# A nanobody against a bacterial thioredoxin family protein

The surface covered by this nanobody consisted of one side of a helix, the β-strand beside it and the loop joining them, on a bacterial thioredoxin family protein. All structures and binding outcomes described here were computed, and none was measured in a laboratory.

Target sequence: MTRIQILGTGCPKCQTLFENARTAANQSGVECELEKVTDLSEIMKYGVMMTPALVINGQVVSSGKIPDPQEIGNMLVEHESRTEGEP

Starting nanobody, numbered sequentially along its chain: QVQLVESGGGVVQAGGSLRLSCAASGSIYSIDIMAWYRQAPGNVRRLVAAINKDGSDINYEDSVRGRFTISRDNAENTVSLQMNSLKPEDTAIYYCNVLENLPSGNTIRISWGQGTQVTVSS

A model of the two together, with the target as the first chain:
Amino acid sequence: MTRIQILGTGCPKCQTLFENARTAANQSGVECELEKVTDLSEIMKYGVMMTPALVINGQVVSSGKIPDPQEIGNMLVEHESRTEGEP
Amino acid sequence: QVQLVESGGGVVQAGGSLRLSCAASGSIYSIDIMAWYRQAPGNVRRLVAAINKDGSDINYEDSVRGRFTISRDNAENTVSLQMNSLKPEDTAIYYCNVLENLPSGNTIRISWGQGTQVTVSS
């Protein structure tokens, strides 16, 4: 199961990224949990310079950008191949 | 974790009908949306139909509107898709899809069935 996290304090860009990630997961057929991480102290643990940030299975894959569903889908497909070989 | 089991796929002549069913079981929090997607070779999964918890919001892909009907039984956690007037272009693997809201309120879970083949011959 893929874990997707959106780092951000609830701004409109953060909501857009969340929706793009949901669309990407659905189009790619990925089983996932999609979480909004809004607590600033938790966000800071990821070491990102800018929000919103996209995290896939603990790895920051985007920061300060809002990738579209196709871009996120490509990231999910690449990461799904790695995670399918290891729980 | 939710387990999804589809049934009802098969081979049918153009103009025929099939009824797909999908039952959700296992560790279920709060199912918000139940849906059917389909995937033809070389394409992404695309929404066919979706239905929310109380049935007040039902959405169909334009190409199936008027031919397909989605319905949901919340007592049995089952979603069904009645497919009428089937066409060869409806040939695809059909996947059951569930969106759950987790107790924290900040997390959704997206789950899929293994898929059921629908083949419509001309």
């Amino acid at each position: 199961m893929t874990r997707i996290q959106i780092l951000g304090t609830g701004c409109p860009k953060c909501q857009t990224l969340f929706e793009n990630a949901r669309t990407a997961a659905n189009q790619s057929g990925v089983e996932c949990e999609l979480e909004k991480v809004t607590d600033l102290s938790e966000i800071m643990k990821y070491g990102v310079m800018m929000t919103p940030a996209l995290v896939i299975n603990g790895q920051v894959v985007s920061s300060g950008k809002i990738p579209d569903p196709q871009e996120i889908g490509n990231m999910l497909v690449e990461h799904e191949s790695r995670t399918e070989g290891e729980p | 974790q939710v387990q999804l089991v589809e049934s009802g796929g098969g081979v049918v002549q153009a103009g025929g009908s099939l009824r797909l069913s999908c039952a959700a079981s296992g560790s279920i929090y709060s199912i918000d949306i139940m849906a059917w997607y389909r995937q033809a070779p070389g394409n992404v999964r695309r929404l066919v139909a979706a239905i929310n918890k109380d049935g007040s919001d039902i959405n169909y892909e334009d190409s199936v509107r008027g031919r397909f009907t989605i319905s949901r039984d919340n007592a049995e956690n089952t979603v069904s898709l009645q497919m009428n007037s089937l066409k060869p272009e409806d040939t695809a693997i059909y996947y059951c899809n569930v969106l759950e809201n987790l107790p924290s309120g900040n997390t959704i879970r997206i789950s899929w069935g293994q898929g059921t083949q629908v083949t419509v011959s001309s």

In the starting model, the binder's CDR3 ran along the target's strand, with binder N106, I108 and I110 making backbone hydrogen bonds to target K36, L34 and C32, respectively. From the binder's framework, Y37 hydrogen-bonded to target N26, V44 and R45 met target Q27, and W112 lay against the target's loop from G29 to E31.

Each variant was built on the running best and compared with it. All replacements were in the binder.

## N106->S and T107->S

With N106->S and T107->S in CDR3, predicted binding was far worse than that of the starting design. S106 kept the backbone pairing with target K36 but lacked asparagine's additional hydrogen bond to that backbone. S107 still rested on target E35, while binder R109 lost its salt bridge to target E33. The shorter side chains may have loosened the strand, though their effects could not be separated.

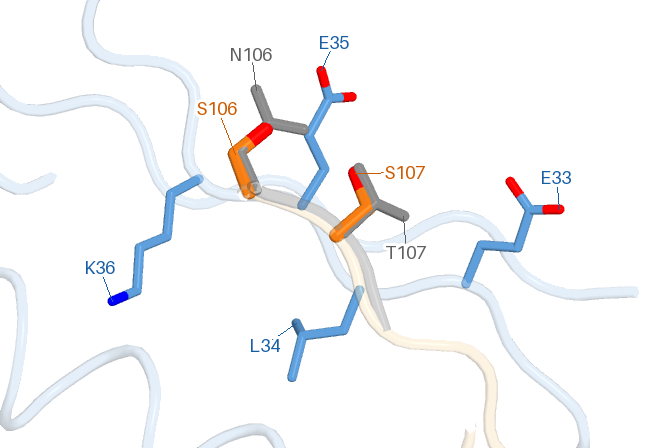
N106->S and T107->S near target E33 to K36, with old side chains in gray, new ones in orange and target residues in blue, as in all close-ups. Dashes in these pictures mark polar contacts in a single prediction; only those that persist from model to model count as bonds in the text.

## S30->R and I58->P

The variant carrying S30->R in CDR1 and I58->P in CDR2 was predicted to associate more readily than the running best. Neither position touched the target steadily before or after, so the contacts did not explain the gain, and neither replacement could be credited alone. Both were carried forward in the new running best.

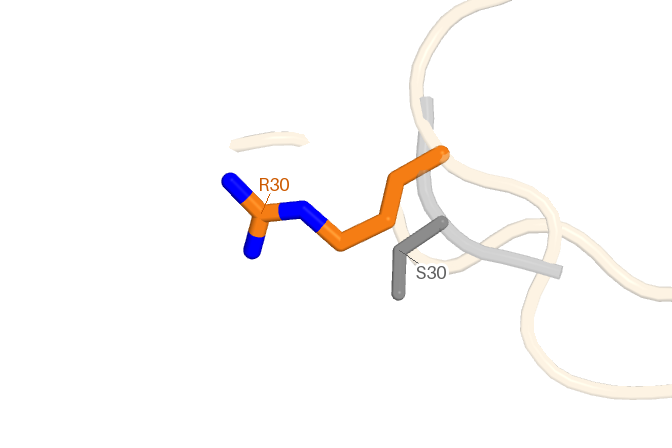
S30->R, with no target residue close enough to be drawn.

## R109->Q and I110->G

R109->Q with I110->G made the modelled binder far less sticky toward the target, and no reliable bound structure emerged. Binder R109 had lain against target M1 and formed a salt bridge with E33, while binder I110 had paired with and packed against target C32. Glutamine has no charge, and glycine trades a hydrophobic side chain for flexibility, so either could have been responsible.

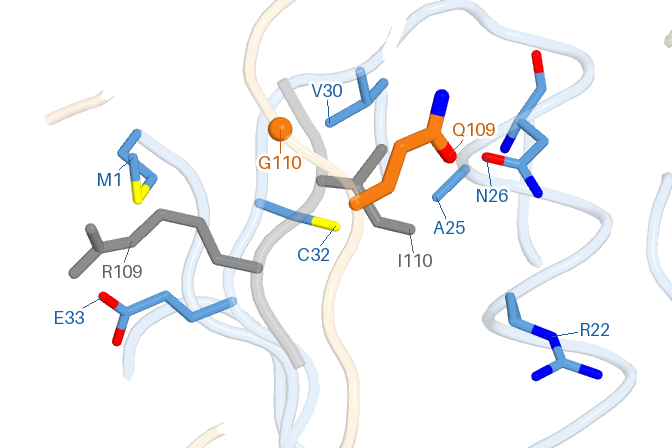
R109->Q and I110->G laid onto the earlier design's pose, near target M1, C32 and E33.

## T107->S

On its own, T107->S lowered predicted affinity. Serine touched target E35 just as threonine had, so the contacts offered no clear reason. Threonine branches at its β-carbon and favors an extended backbone, which may have helped hold this part of CDR3 as a strand.

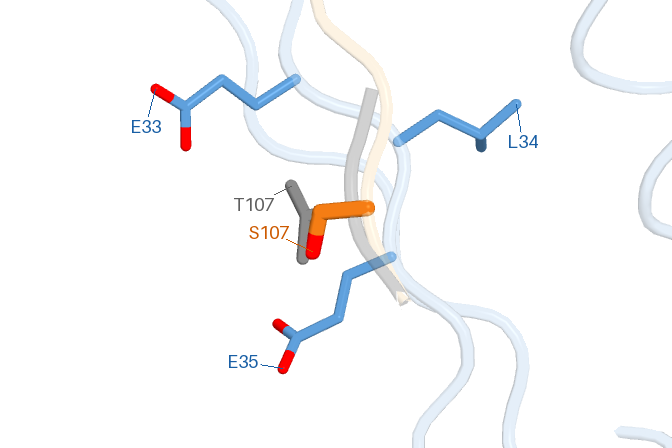
T107->S beside target E33, L34 and E35.

## T107->Q and S111->V

After T107->Q and S111->V, computed binding was much worse than that of the running best. The model could not place the binder with confidence. Glutamine removed the β-branch next to target E35, and valine removed the hydroxyl of binder S111, which had only grazed target E31. Their separate costs remained unknown.

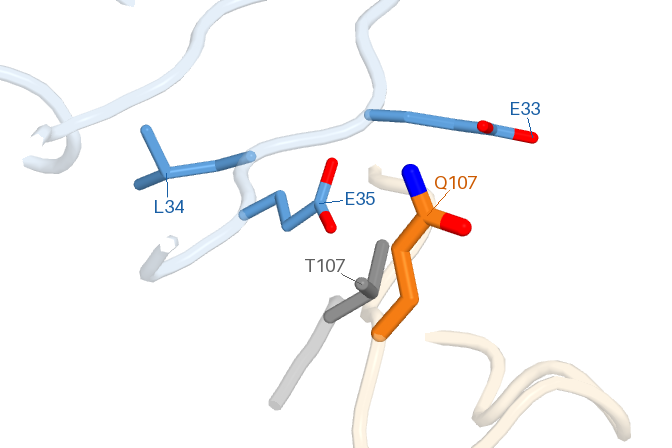
T107->Q laid onto the earlier design's pose, beside target E33, L34 and E35.

## T107->S and I108->V

The variant combining T107->S and I108->V was expected to associate less readily than the running best. S107 stayed on target E35. Binder I108 had reached from target L34 across to F18 and R22 on the helix, whereas the shorter valine kept only its packing and backbone pairing with L34. Binder W112 also lost its backbone hydrogen bond to target E31. Since T107->S alone had caused a broadly similar decline, any added cost of valine was unclear.

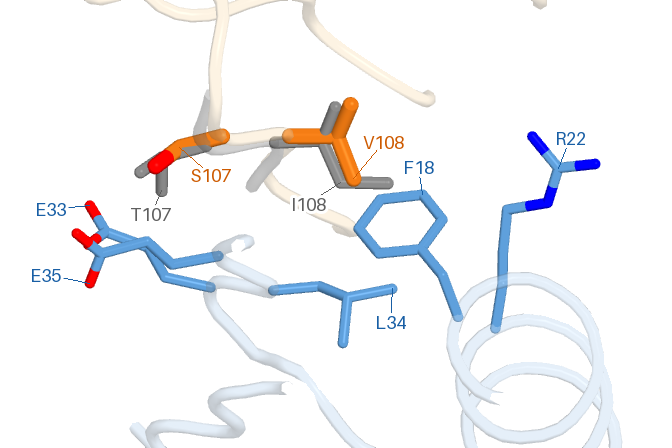
I108->V and T107->S near target F18, R22, L34 and E35.

## I110->W

I110->W left the binder far less sticky in the prediction, with no dependable binding position. The isoleucine had sat against target C32, where the target's strand runs beside its helix. Tryptophan was probably too bulky to fit there while preserving the backbone pairing.

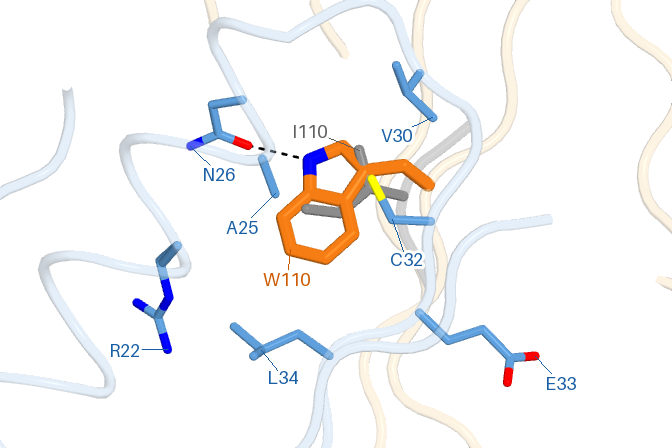
I110->W among target A25, N26, V30 and C32.

## N97->L and T107->L

Together, N97->L and T107->L sharply lowered predicted affinity. The bound arrangement became uncertain. Binder N97 in CDR3 had only brushed target N26, and T107 had rested on target E35. Both replacements put a purely hydrophobic side chain by a polar partner, and position 107 again lost its β-branch, but neither change was isolated.

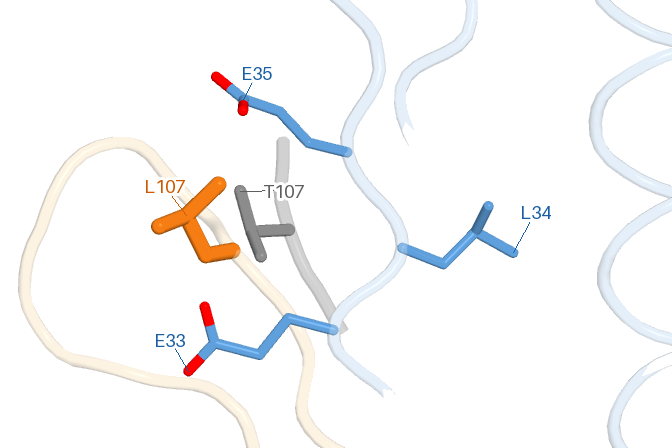
T107->L laid onto the earlier design's pose, beside target E33, L34 and E35.

## N106->H and T107->N

Predicted binding with N106->H and T107->N fell far below that of the running best. H106 lost the backbone pairing with target K36 and made only glancing contact with F18, L34, E35 and K36. N107 still touched target E35, but binder W112 lost its backbone hydrogen bond to target E31. These losses at both ends suggested a poorer fit along the whole strand.

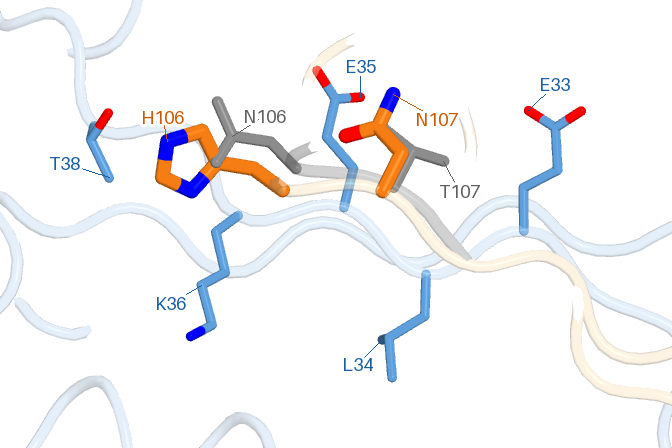
N106->H and T107->N near target E33 to K36 and T38.

## T107->F

The T107->F variant was predicted to associate far less readily than the running best. Threonine's contact with target E35 gave way to a model with no trustworthy docking. Smaller serine and larger phenylalanine had now each done worse alone, consistent with a preference for threonine's compact, branched shape.

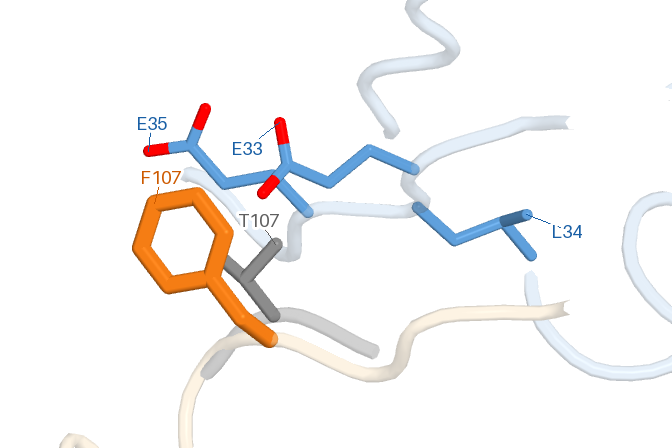
T107->F beside target E33, L34 and E35.

## N97->W and I110->F

N97->W with I110->F rendered the modelled binder much less sticky. Large rings replaced the asparagine near target N26 and the isoleucine on target C32, and no convincing complex resulted. Crowding at position 110 would fit the earlier tryptophan result, although W97 may also have contributed.

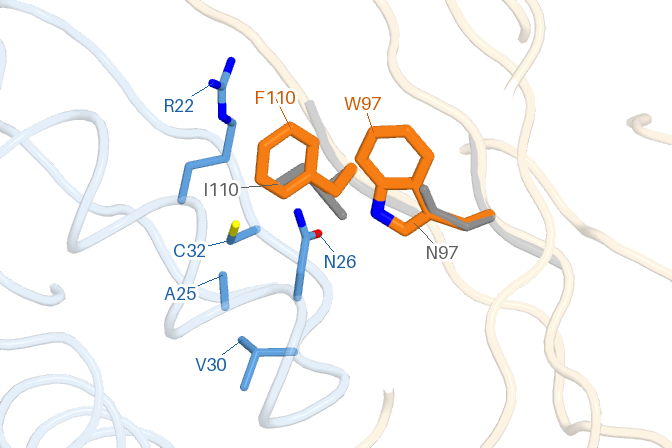
I110->F and N97->W laid onto the earlier design's pose, near target R22, N26 and C32.

## S111->A

S111->A lowered computed affinity by a large margin. Serine and alanine both made only marginal contact with target E31, yet the neighboring binder W112 lost its backbone hydrogen bond to that residue. The serine hydroxyl may have helped position the end of CDR3, mattering more than its direct contact suggested.

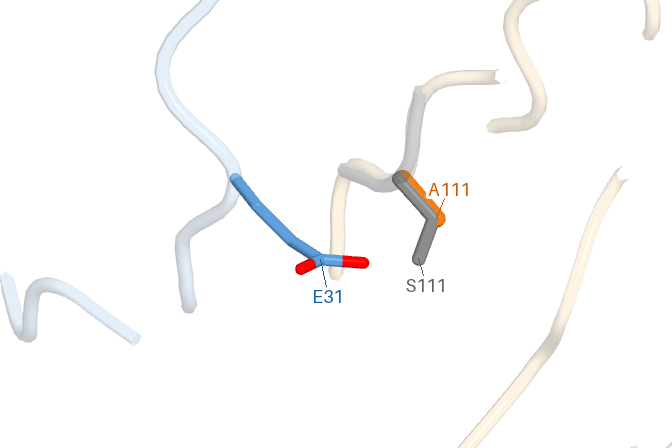
S111->A beside target E31.

## N106->D and I110->Y

With N106->D and I110->Y, expected binding was far poorer than that of the running best. The original residues had paired with target K36 and C32, but the variant could not be docked reliably. Tyrosine was another bulky ring at position 110, making it a plausible cause, though this pair alone could not clear the aspartate.

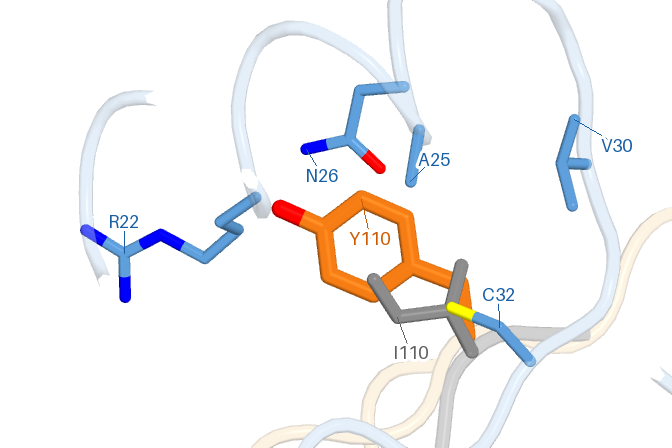
I110->Y laid onto the earlier design's pose, among target A25, N26, V30 and C32.

## I108->Y and I110->V

The variant with I108->Y and I110->V associated much less readily in the prediction, and its position on the target was unresolved. It changed both isoleucines, which had packed against target F18, R22, L34 and C32. Tyrosine may have crowded the helix, or valine may have left a gap by C32.

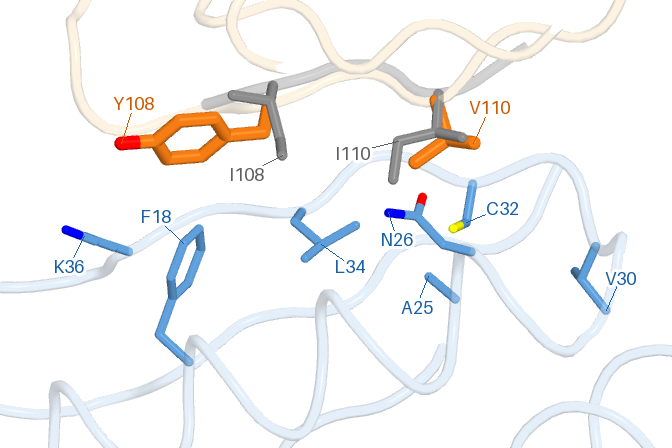
I108->Y and I110->V near target F18, C32 and L34.

## L99->E

L99->E in CDR3 made the binder stickier toward the target in the model. Leucine had made no lasting contact. Glutamate packed against target R22, formed a salt bridge with it and hydrogen-bonded to target N26. The gain probably came from matching a carboxylate to these positive and polar side chains on the helix. This variant became the running best.

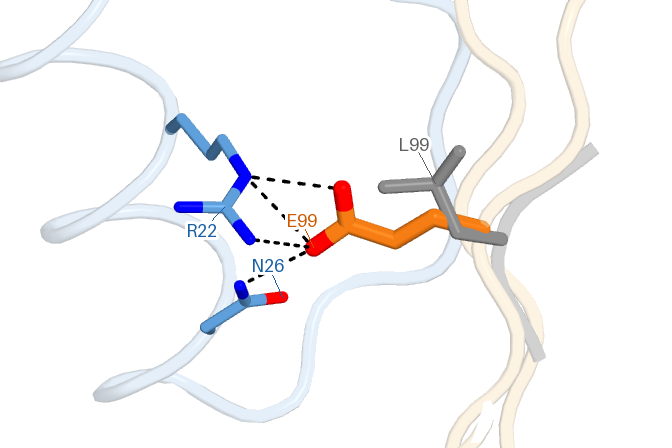
L99->E beside target R22 and N26.

## N106->D

N106->D alone kept predicted affinity about unchanged, and was not carried forward. Aspartate, close to asparagine in shape, retained the backbone pairing with target K36 but formed no salt bridge with it. Although the background now included E99, this tolerance pointed to I110->Y as the likelier cause of the loss in the earlier pair.

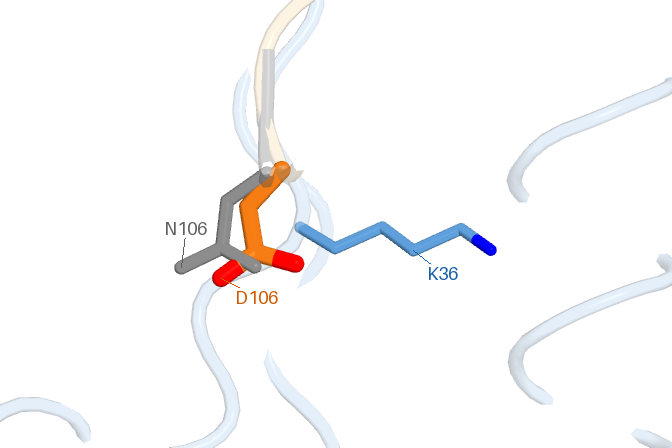
N106->D beside target K36.

## The final design

The best design overall carried S30->R, I58->P and L99->E. It had a confidently modelled interface and was predicted to bind far better than the starting nanobody.

Final sequence: QVQLVESGGGVVQAGGSLRLSCAASGSIYRIDIMAWYRQAPGNVRRLVAAINKDGSDPNYEDSVRGRFTISRDNAENTVSLQMNSLKPEDTAIYYCNVEENLPSGNTIRISWGQGTQVTVSS

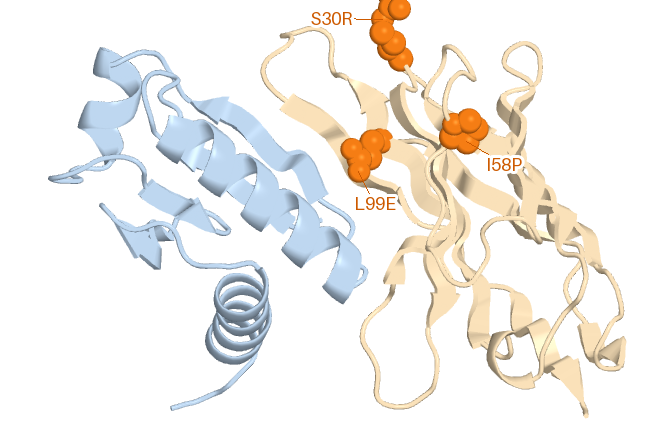
The whole final complex, with the target in pale blue, the binder in pale orange and side chains that differ from the start as orange spheres.

## What this target wants from a binder

The predictions favored a CDR3 paired backbone to backbone with target C32, L34 and K36. Along that binder strand, they favored asparagine or aspartate at 106, β-branched threonine at 107 and hydroxyl-bearing serine at 111. Isoleucines at 108 and 110 supplied hydrophobic packing, and R109 supplied a positive partner for target E33, although 108 and 109 were never changed alone.

Against the target's helix, the predictions favored glutamate at binder position 99, facing R22 and N26. Binder Y37, V44, R45, L102 and W112 completed the interface but were never varied. R30 and P58 helped as a pair, for reasons the contacts did not reveal.

The changes to avoid, according to the predictions, were bulky aromatics at binder position 110, the loss of threonine at 107 and the removal of the hydroxyl at 111.